# Binder edits against an NHLP leader peptide family natural product

The target is an NHLP leader peptide family natural product from an unclassified Actinomadura.

Target sequence: MPYETEIRDRLIARAMRDHDFRELLLTSAADACQEELGLIPPGCDVRVVADRRDVIHIVVPAQPDGDGP

Starting binder: QSKKSPIVLILLESGAIIGIPWKDKNILELTVSDKKGSMTASFDVKKEPRAITRSENGSIMTTRLSKKEIRFIIDFNGEEYIMIATLEKLN

Backbone model:
Amino acid sequence: MPYETEIRDRLIARAMRDHDFRELLLTSAADACQEELGLIPPGCDVRVVADRRDVIHIVVPAQPDGDGP
Amino acid sequence: QSKKSPIVLILLESGAIIGIPWKDKNILELTVSDKKGSMTASFDVKKEPRAITRSENGSIMTTRLSKKEIRFIIDFNGEEYIMIATLEKLN
């Protein structure tokens, strides 16, 4: 699905060249999306985590079953 | 059918960013990026016990540890990241 991967790529690229944007991602992923993409992406839930540990533990929600994107 | 598709971004102290959207029904696509470049691996959570992706920037080795746990070992531009992802079912 190019929509979710495109969102990932756009947010990462902006965060790499703009350290204030990186901080905005941590503060409010929705505000960051509005700024970079011009909208809060419908059908997507962008979750941003900062991690400082040697082994990173995350939870990845399963993709919705059935008709979801 | 109305639930949103998750995209997880992990911001690391090194400055690297890991991003994990679902690419397809059962396929996670992980990208690790820093200022030197990026690297992307896809993993079918239903069919693959292990996968490796190699590039000039390093490698991503993905291992299914259990029904719910996937380990990513990421060697990228001289850094190693070990990540354990827990897959959470919707029902």

All structures and binding outcomes here are computed, with no experiment behind them.

## Glutamine 1 to leucine, serine 5 to phenylalanine, proline 6 to alanine

In the starting binder, the initial running best, Gln1 makes no steady contact. On its first strand, Ser5 hydrogen-bonds to target Glu4 and Pro6 rests on target Pro61.

The prediction for this trio: probably a worse binder. Leu1 stays free and Ala6 still meets Pro61, but Phe5 cannot hydrogen-bond to Glu4, which may explain the decline.

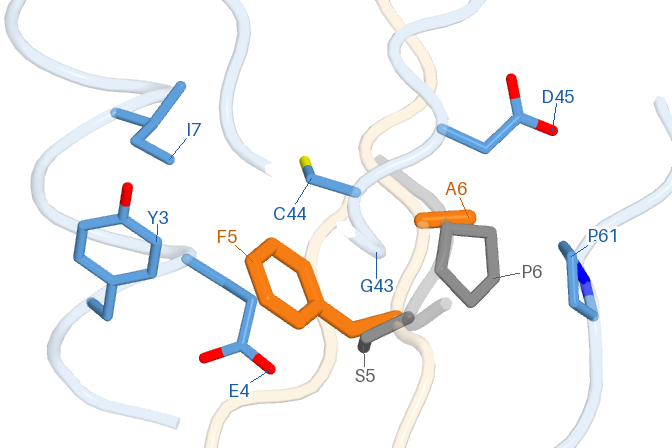
Serine 5 to phenylalanine and proline 6 to alanine near target Glu4, Cys44 and Pro61, with old side chains gray, new ones orange and target residues blue. Only one of the repeated predictions is pictured each time, with dashes for its possible hydrogen bonds; the description keeps to bonds found in a majority of the models.

## Isoleucine 10 to valine

Binder Ile10, on the first strand, lies against target Ile58.

Modelling suggests this edit may leave the binder about as potent as the running best. Val10 only grazes target Val49, Ile56 and Ile58, so close packing here seems dispensable. Isoleucine stays.

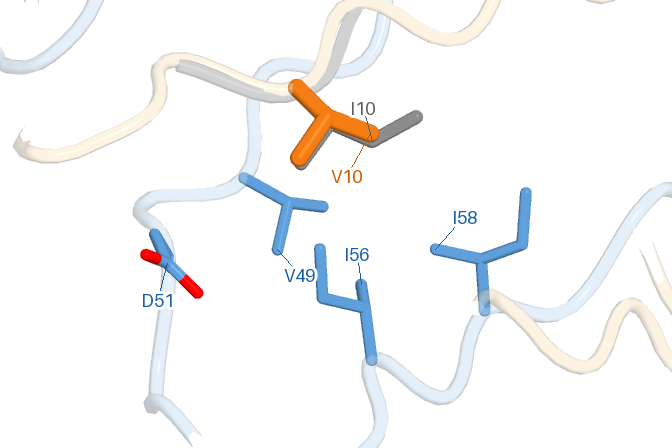
Isoleucine 10 to valine beside target Val49, Ile56 and Ile58.

## Isoleucine 20 to valine, lysine 23 to methionine, aspartate 34 to leucine

Binder Ile20 brushes target Arg8 and Ile58, Lys23 has no steady partner, and Asp34 skims target Met16.

In predicted binding, these edits make the binder far inferior to the running best. Val20 settles on Ile58, while Met23 and Leu34 hardly engage. Elsewhere, binder Leu9 leaves target Val48 and binder Gly15 loses its hydrogen bond to target Arg22. The damage may be indirect, and no single edit can be blamed.

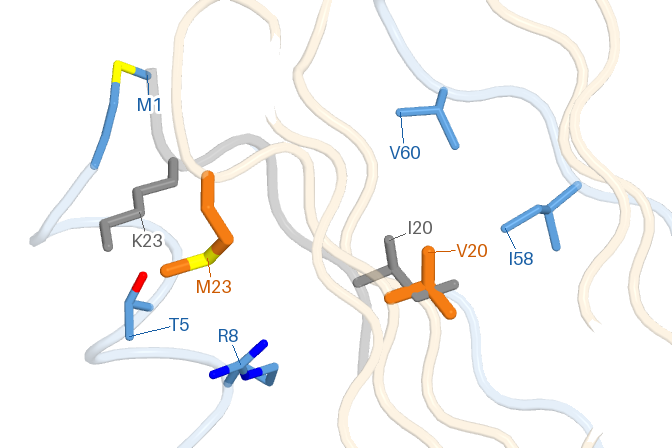
Lysine 23 to methionine and isoleucine 20 to valine near target Met1, Thr5, Arg8 and Ile58.

## Isoleucine 7 to valine

Binder Ile7 sits between helix and strand of the target, touching its Glu4, Ile7, Cys44 and Val46 and pairing backbones with Asp45 and Arg47.

The computed verdict: probably a neutral change. Val7 keeps the pairing and most of the packing, trading the target's Ile7 for Arg8. Either branched hydrophobic residue apparently fits, and isoleucine is retained.

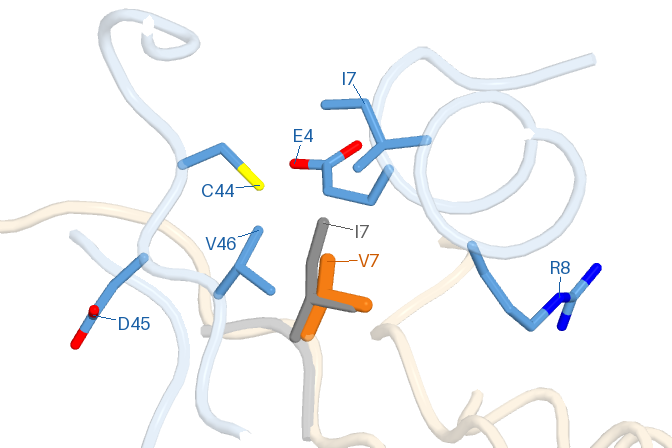
Isoleucine 7 to valine among target Glu4, Ile7, Arg8, Cys44 and Val46.

## Glutamine 1 to leucine, leucine 11 to glutamate, leucine 90 to glutamate

Binder Gln1 is free, Leu11 nestles against target Arg22, Leu26 and Val48, and Leu90, in the tail, touches target Ala62 and Pro64.

These edits are predicted to render the binder far less potent than the running best. No reliable binding arrangement emerges. Glu11 is the chief suspect, since it puts a charge against a largely hydrophobic patch, though it is not tested alone.

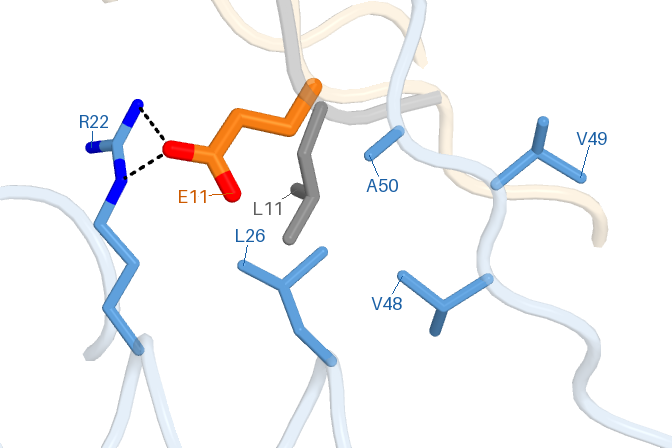
Leucine 11 to glutamate near target Arg22, Leu26 and Val48.

## Leucine 9 to lysine

Binder Leu9 reaches from the first strand to target Leu11, Ile12 and Val48, while its backbone pairs with Arg47 and Val49.

As modelled, lysine makes the binder far inferior to the running best. The complex has no dependable placement. Burying a charge among three hydrophobic side chains is the likely cost.

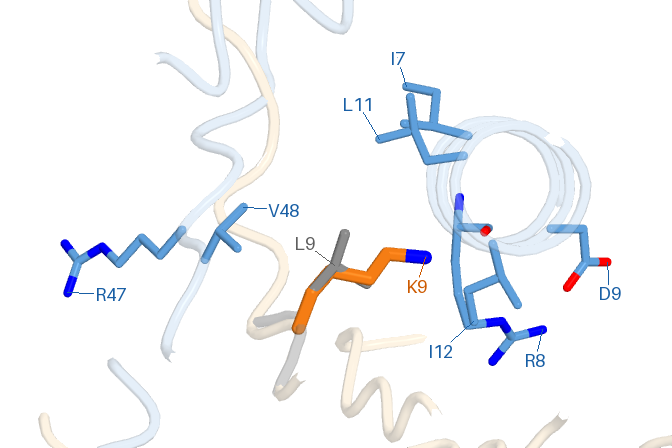
Leucine 9 to lysine, laid onto the earlier design's pose, near target Leu11, Ile12 and Val48.

## Leucine 9 to valine, leucine 12 to isoleucine, lysine 23 to alanine

Binder Leu9 fills that same hydrophobic pocket. Leu12 touches target Ile56 and hydrogen-bonds through its backbone to target Arg22, while Lys23 is unengaged.

The forecast for this variant: probably a worse binder. The binder shifts, Val9 and Ile12 make only glancing contacts, and Ala23 makes none. Position 9 may need leucine's reach as well as its hydrophobicity, although Ile12 could share the blame.

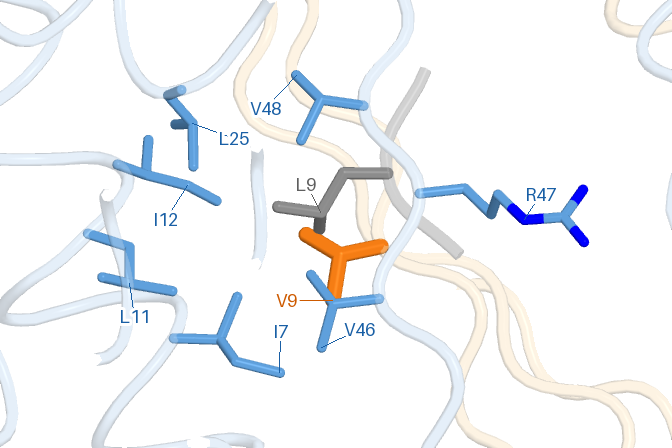
Leucine 9 to valine near target Leu11, Ile12, Leu25 and Val48.

## Serine 5 to phenylalanine

Binder Ser5 hydrogen-bonds to target Glu4 and pairs backbones with target Gly43 and Asp45.

Alone, this edit may render the binder far less potent than the running best, according to the prediction. Phe5 keeps the pairing and lies against target Glu4, Gln63 and Pro64, but loses the side-chain hydrogen bond. Both Phe5 variants therefore suggest a preference for a small polar residue. The contacts do not explain why the earlier trio suffers less.

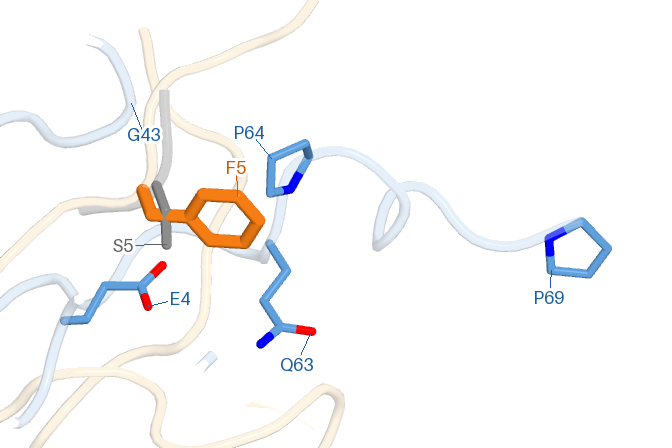
Serine 5 to phenylalanine near target Glu4, Gln63 and Pro64.

## Lysine 4 to phenylalanine, isoleucine 17 to leucine, serine 33 to lysine

Binder Lys4 runs along target Gly43, Cys44 and Asp45. Ile17, on the second strand, covers target Ile12 and Met16, which Ser33 just brushes.

For binding, these edits are expected to leave the variant far inferior to the running best. Its position on the target is unresolved, leaving the cause open. Phe4 removes a positive charge near Asp45, and Lys33 adds one beside a hydrophobic surface.

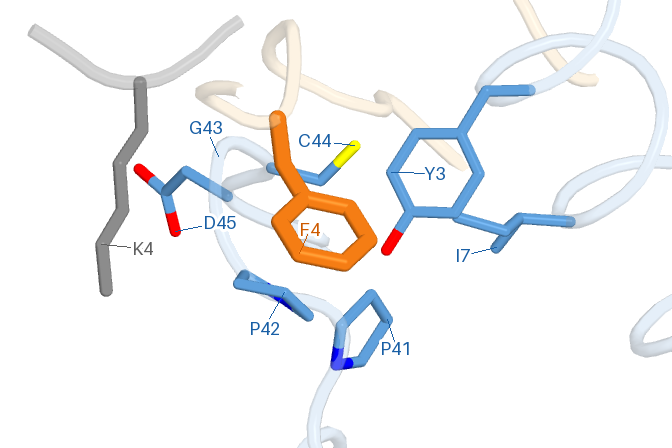
Lysine 4 to phenylalanine, laid onto the earlier design's pose, beside target Gly43, Cys44 and Asp45.

## Leucine 12 to phenylalanine, alanine 16 to glutamate, aspartate 24 to threonine

Binder Leu12 contacts target Arg22 and Ile56. Ala16 lightly touches target Met16 and Arg22, and Asp24 grazes target Gln63.

The predicted result: probably a much worse binder. Phe12 keeps both contacts, Glu16 only skims Met16, and Thr24 has no steady partner. Binder Lys3 and Lys4 lose some packing, but these changes hardly account for so large a drop.

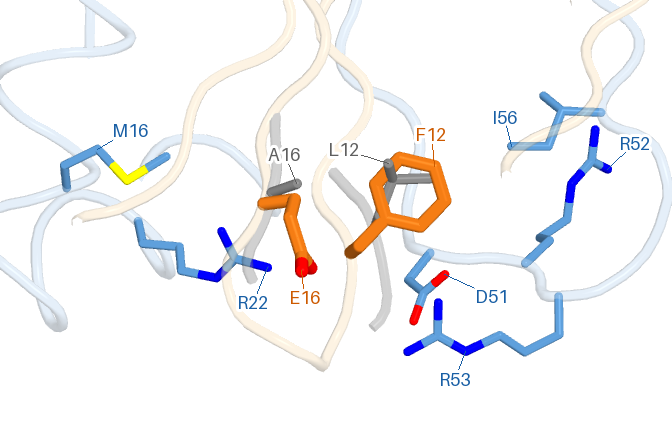
Leucine 12 to phenylalanine and alanine 16 to glutamate near target Met16, Arg22 and Ile56.

## Isoleucine 84 to valine

Binder Ile84, on the last strand, touches target Val55 and His57 and pairs backbones with Ile56 and Ile58.

In the model, valine may leave the binder roughly as potent as the running best. Val84 gives up Val55 but keeps His57 and the pairing, which seem to matter more. The edit is not adopted.

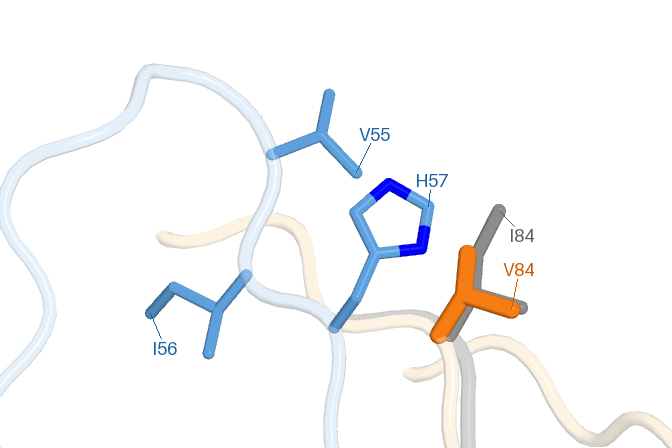
Isoleucine 84 to valine beside target Val55, Ile56 and His57.

## Lysine 4 to glutamate, glutamate 29 to tyrosine, methionine 83 to isoleucine

Binder Lys4 lies by target Asp45, Glu29 on the third strand forms a salt bridge with target Arg8, and Met83 spans target Ile56 and Ile58.

In terms of predicted binding, the trio makes the binder inferior to the running best. Binder Glu4 sets a negative charge beside Asp45, Tyr29 leaves Arg8 for target Thr5, and Ile83 reaches only Ile58. Any of these could contribute.

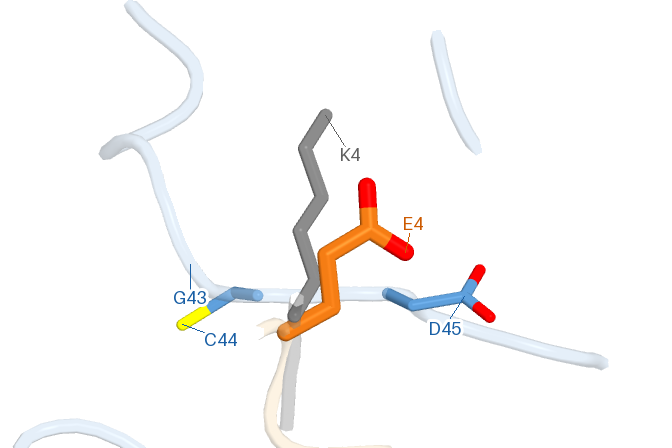
Lysine 4 to glutamate beside target Gly43, Cys44 and Asp45.

## Lysine 3 to alanine, glutamate 29 to methionine, isoleucine 84 to methionine

Binder Lys3 rests on target Pro64, Glu29 engages target Arg8, and Ile84 touches target Val55 and His57.

The modelled verdict: probably a worse binder. Ala3 leaves Pro64, and Met84 loses Val55, as the tolerated valine does. Met29 keeps a backbone hydrogen bond to Arg8 but no salt bridge. Both variants replacing Glu29 decline, suggesting its charge helps, though neither isolates it.

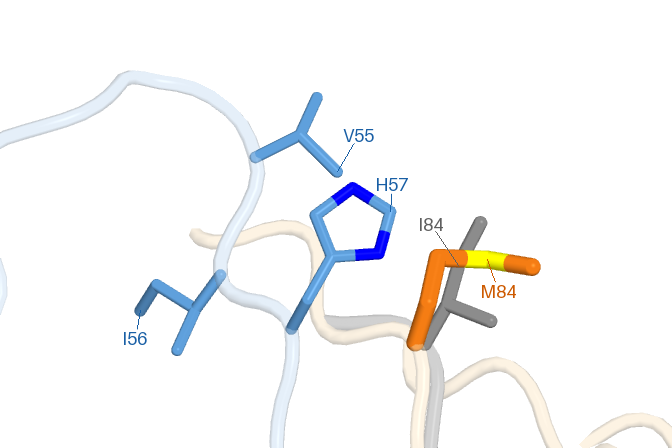
Isoleucine 84 to methionine beside target Val55, Ile56 and His57.

## Isoleucine 7 to lysine, threonine 31 to tryptophan, lysine 35 to arginine

Binder Ile7 sits against target Ile7, Cys44 and Val46, Thr31 hydrogen-bonds to target Arg8, and Lys35 grazes target Met16.

Together these edits are predicted to render the binder far less potent than the running best. No trustworthy complex results. Lys7 may bury a charge where isoleucine and valine fit, and bulky Trp31 may crowd Arg8.

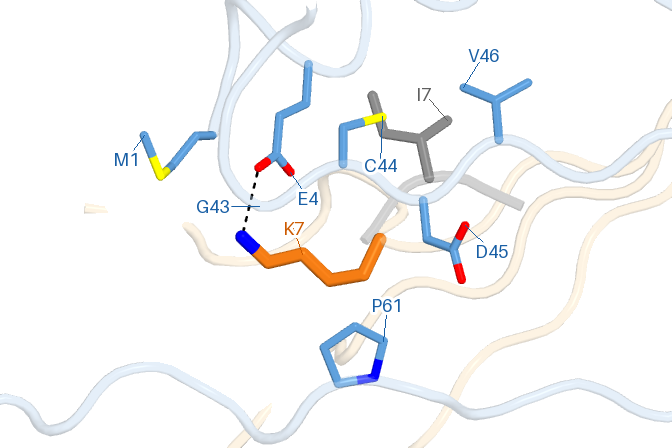
Isoleucine 7 to lysine near target Glu4, Cys44 and Val46.

## Alanine 85 to leucine

Binder Ala85, on the last strand, sets its methyl group against target Ile58.

For computed binding, leucine makes the binder superior to the running best. Leu85 reaches target Val60, which binder Trp22 and Leu87 no longer touch. The larger side chain probably fills this hydrophobic space more snugly. This variant becomes the running best.

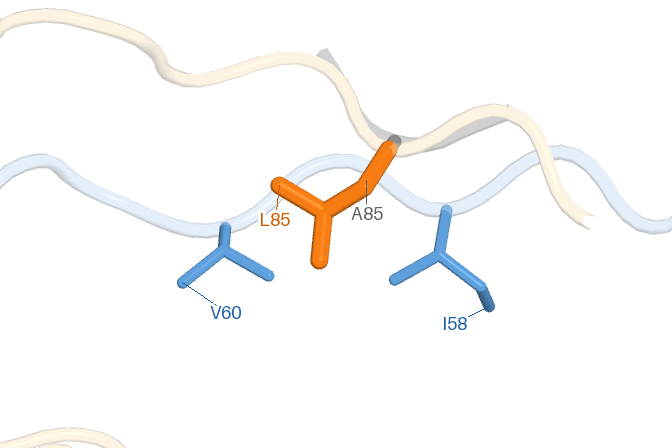
Alanine 85 to leucine beside target Ile58 and Val60.

## Proline 21 to alanine, threonine 31 to valine, leucine 90 to glutamate

In the Leu85 design, binder Pro21 lies on target Glu4, Thr5 and Arg8, Thr31 hydrogen-bonds to Arg8, and Leu90 touches target Pro61.

The prediction for these edits: probably a better binder. Ala21 keeps proline's contacts, Val31 leans on Arg8 without the hydrogen bond, and Glu90 only skims target Ala62. Elsewhere, binder Ile7 gains Arg8, Val8 gains target Ile58, and Asn26 hydrogen-bonds to target Gln63.

Alanine and valine may suit the binder's strands better, but the credit cannot be divided. All three edits carry forward. Glu90's presence here also strengthens the case against Glu11 in the earlier variant containing both.

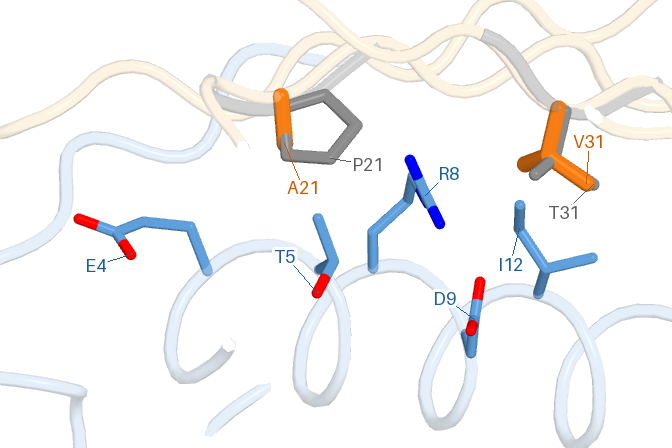
Proline 21 to alanine and threonine 31 to valine near target Glu4, Thr5 and Arg8.

## The resulting design

The overall best combines Ala21, Val31, Leu85 and Glu90. It has a confidently modelled interface and is predicted to bind far better than the start.

Final binder: QSKKSPIVLILLESGAIIGIAWKDKNILELVVSDKKGSMTASFDVKKEPRAITRSENGSIMTTRLSKKEIRFIIDFNGEEYIMILTLEKEN

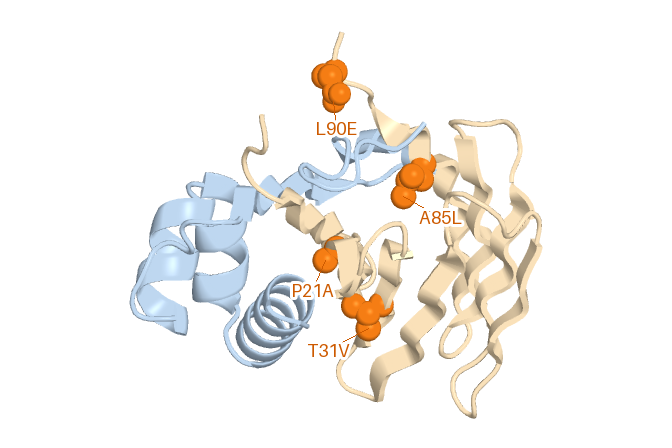
The final complex, with the target pale blue, the binder pale orange and side chains that differ from the start as orange spheres.

## What the target wants

The predictions favor two binder strands pairing with the target's backbone: positions 5 to 11 along target Gly43 to Asp51, and 82 to 88 along target Ile56 to Ala62. These need hydrophobic side chains, with isoleucine or valine at binder positions 7, 10 and 84, leucine at 9 and 11, and leucine over alanine at 85, where it finally covers target Ile58 and Val60.

Around this core, they favor binder Ser5 facing target Glu4 and, less certainly, binder Glu29 facing target Arg8, with compact residues at 21 and 31. The clearest things to avoid in the binder are lysine at 9 and phenylalanine at 5. Combined edits also warn against charges at 7 or 11, shortening Leu9, and an acid at 4 beside target Asp45.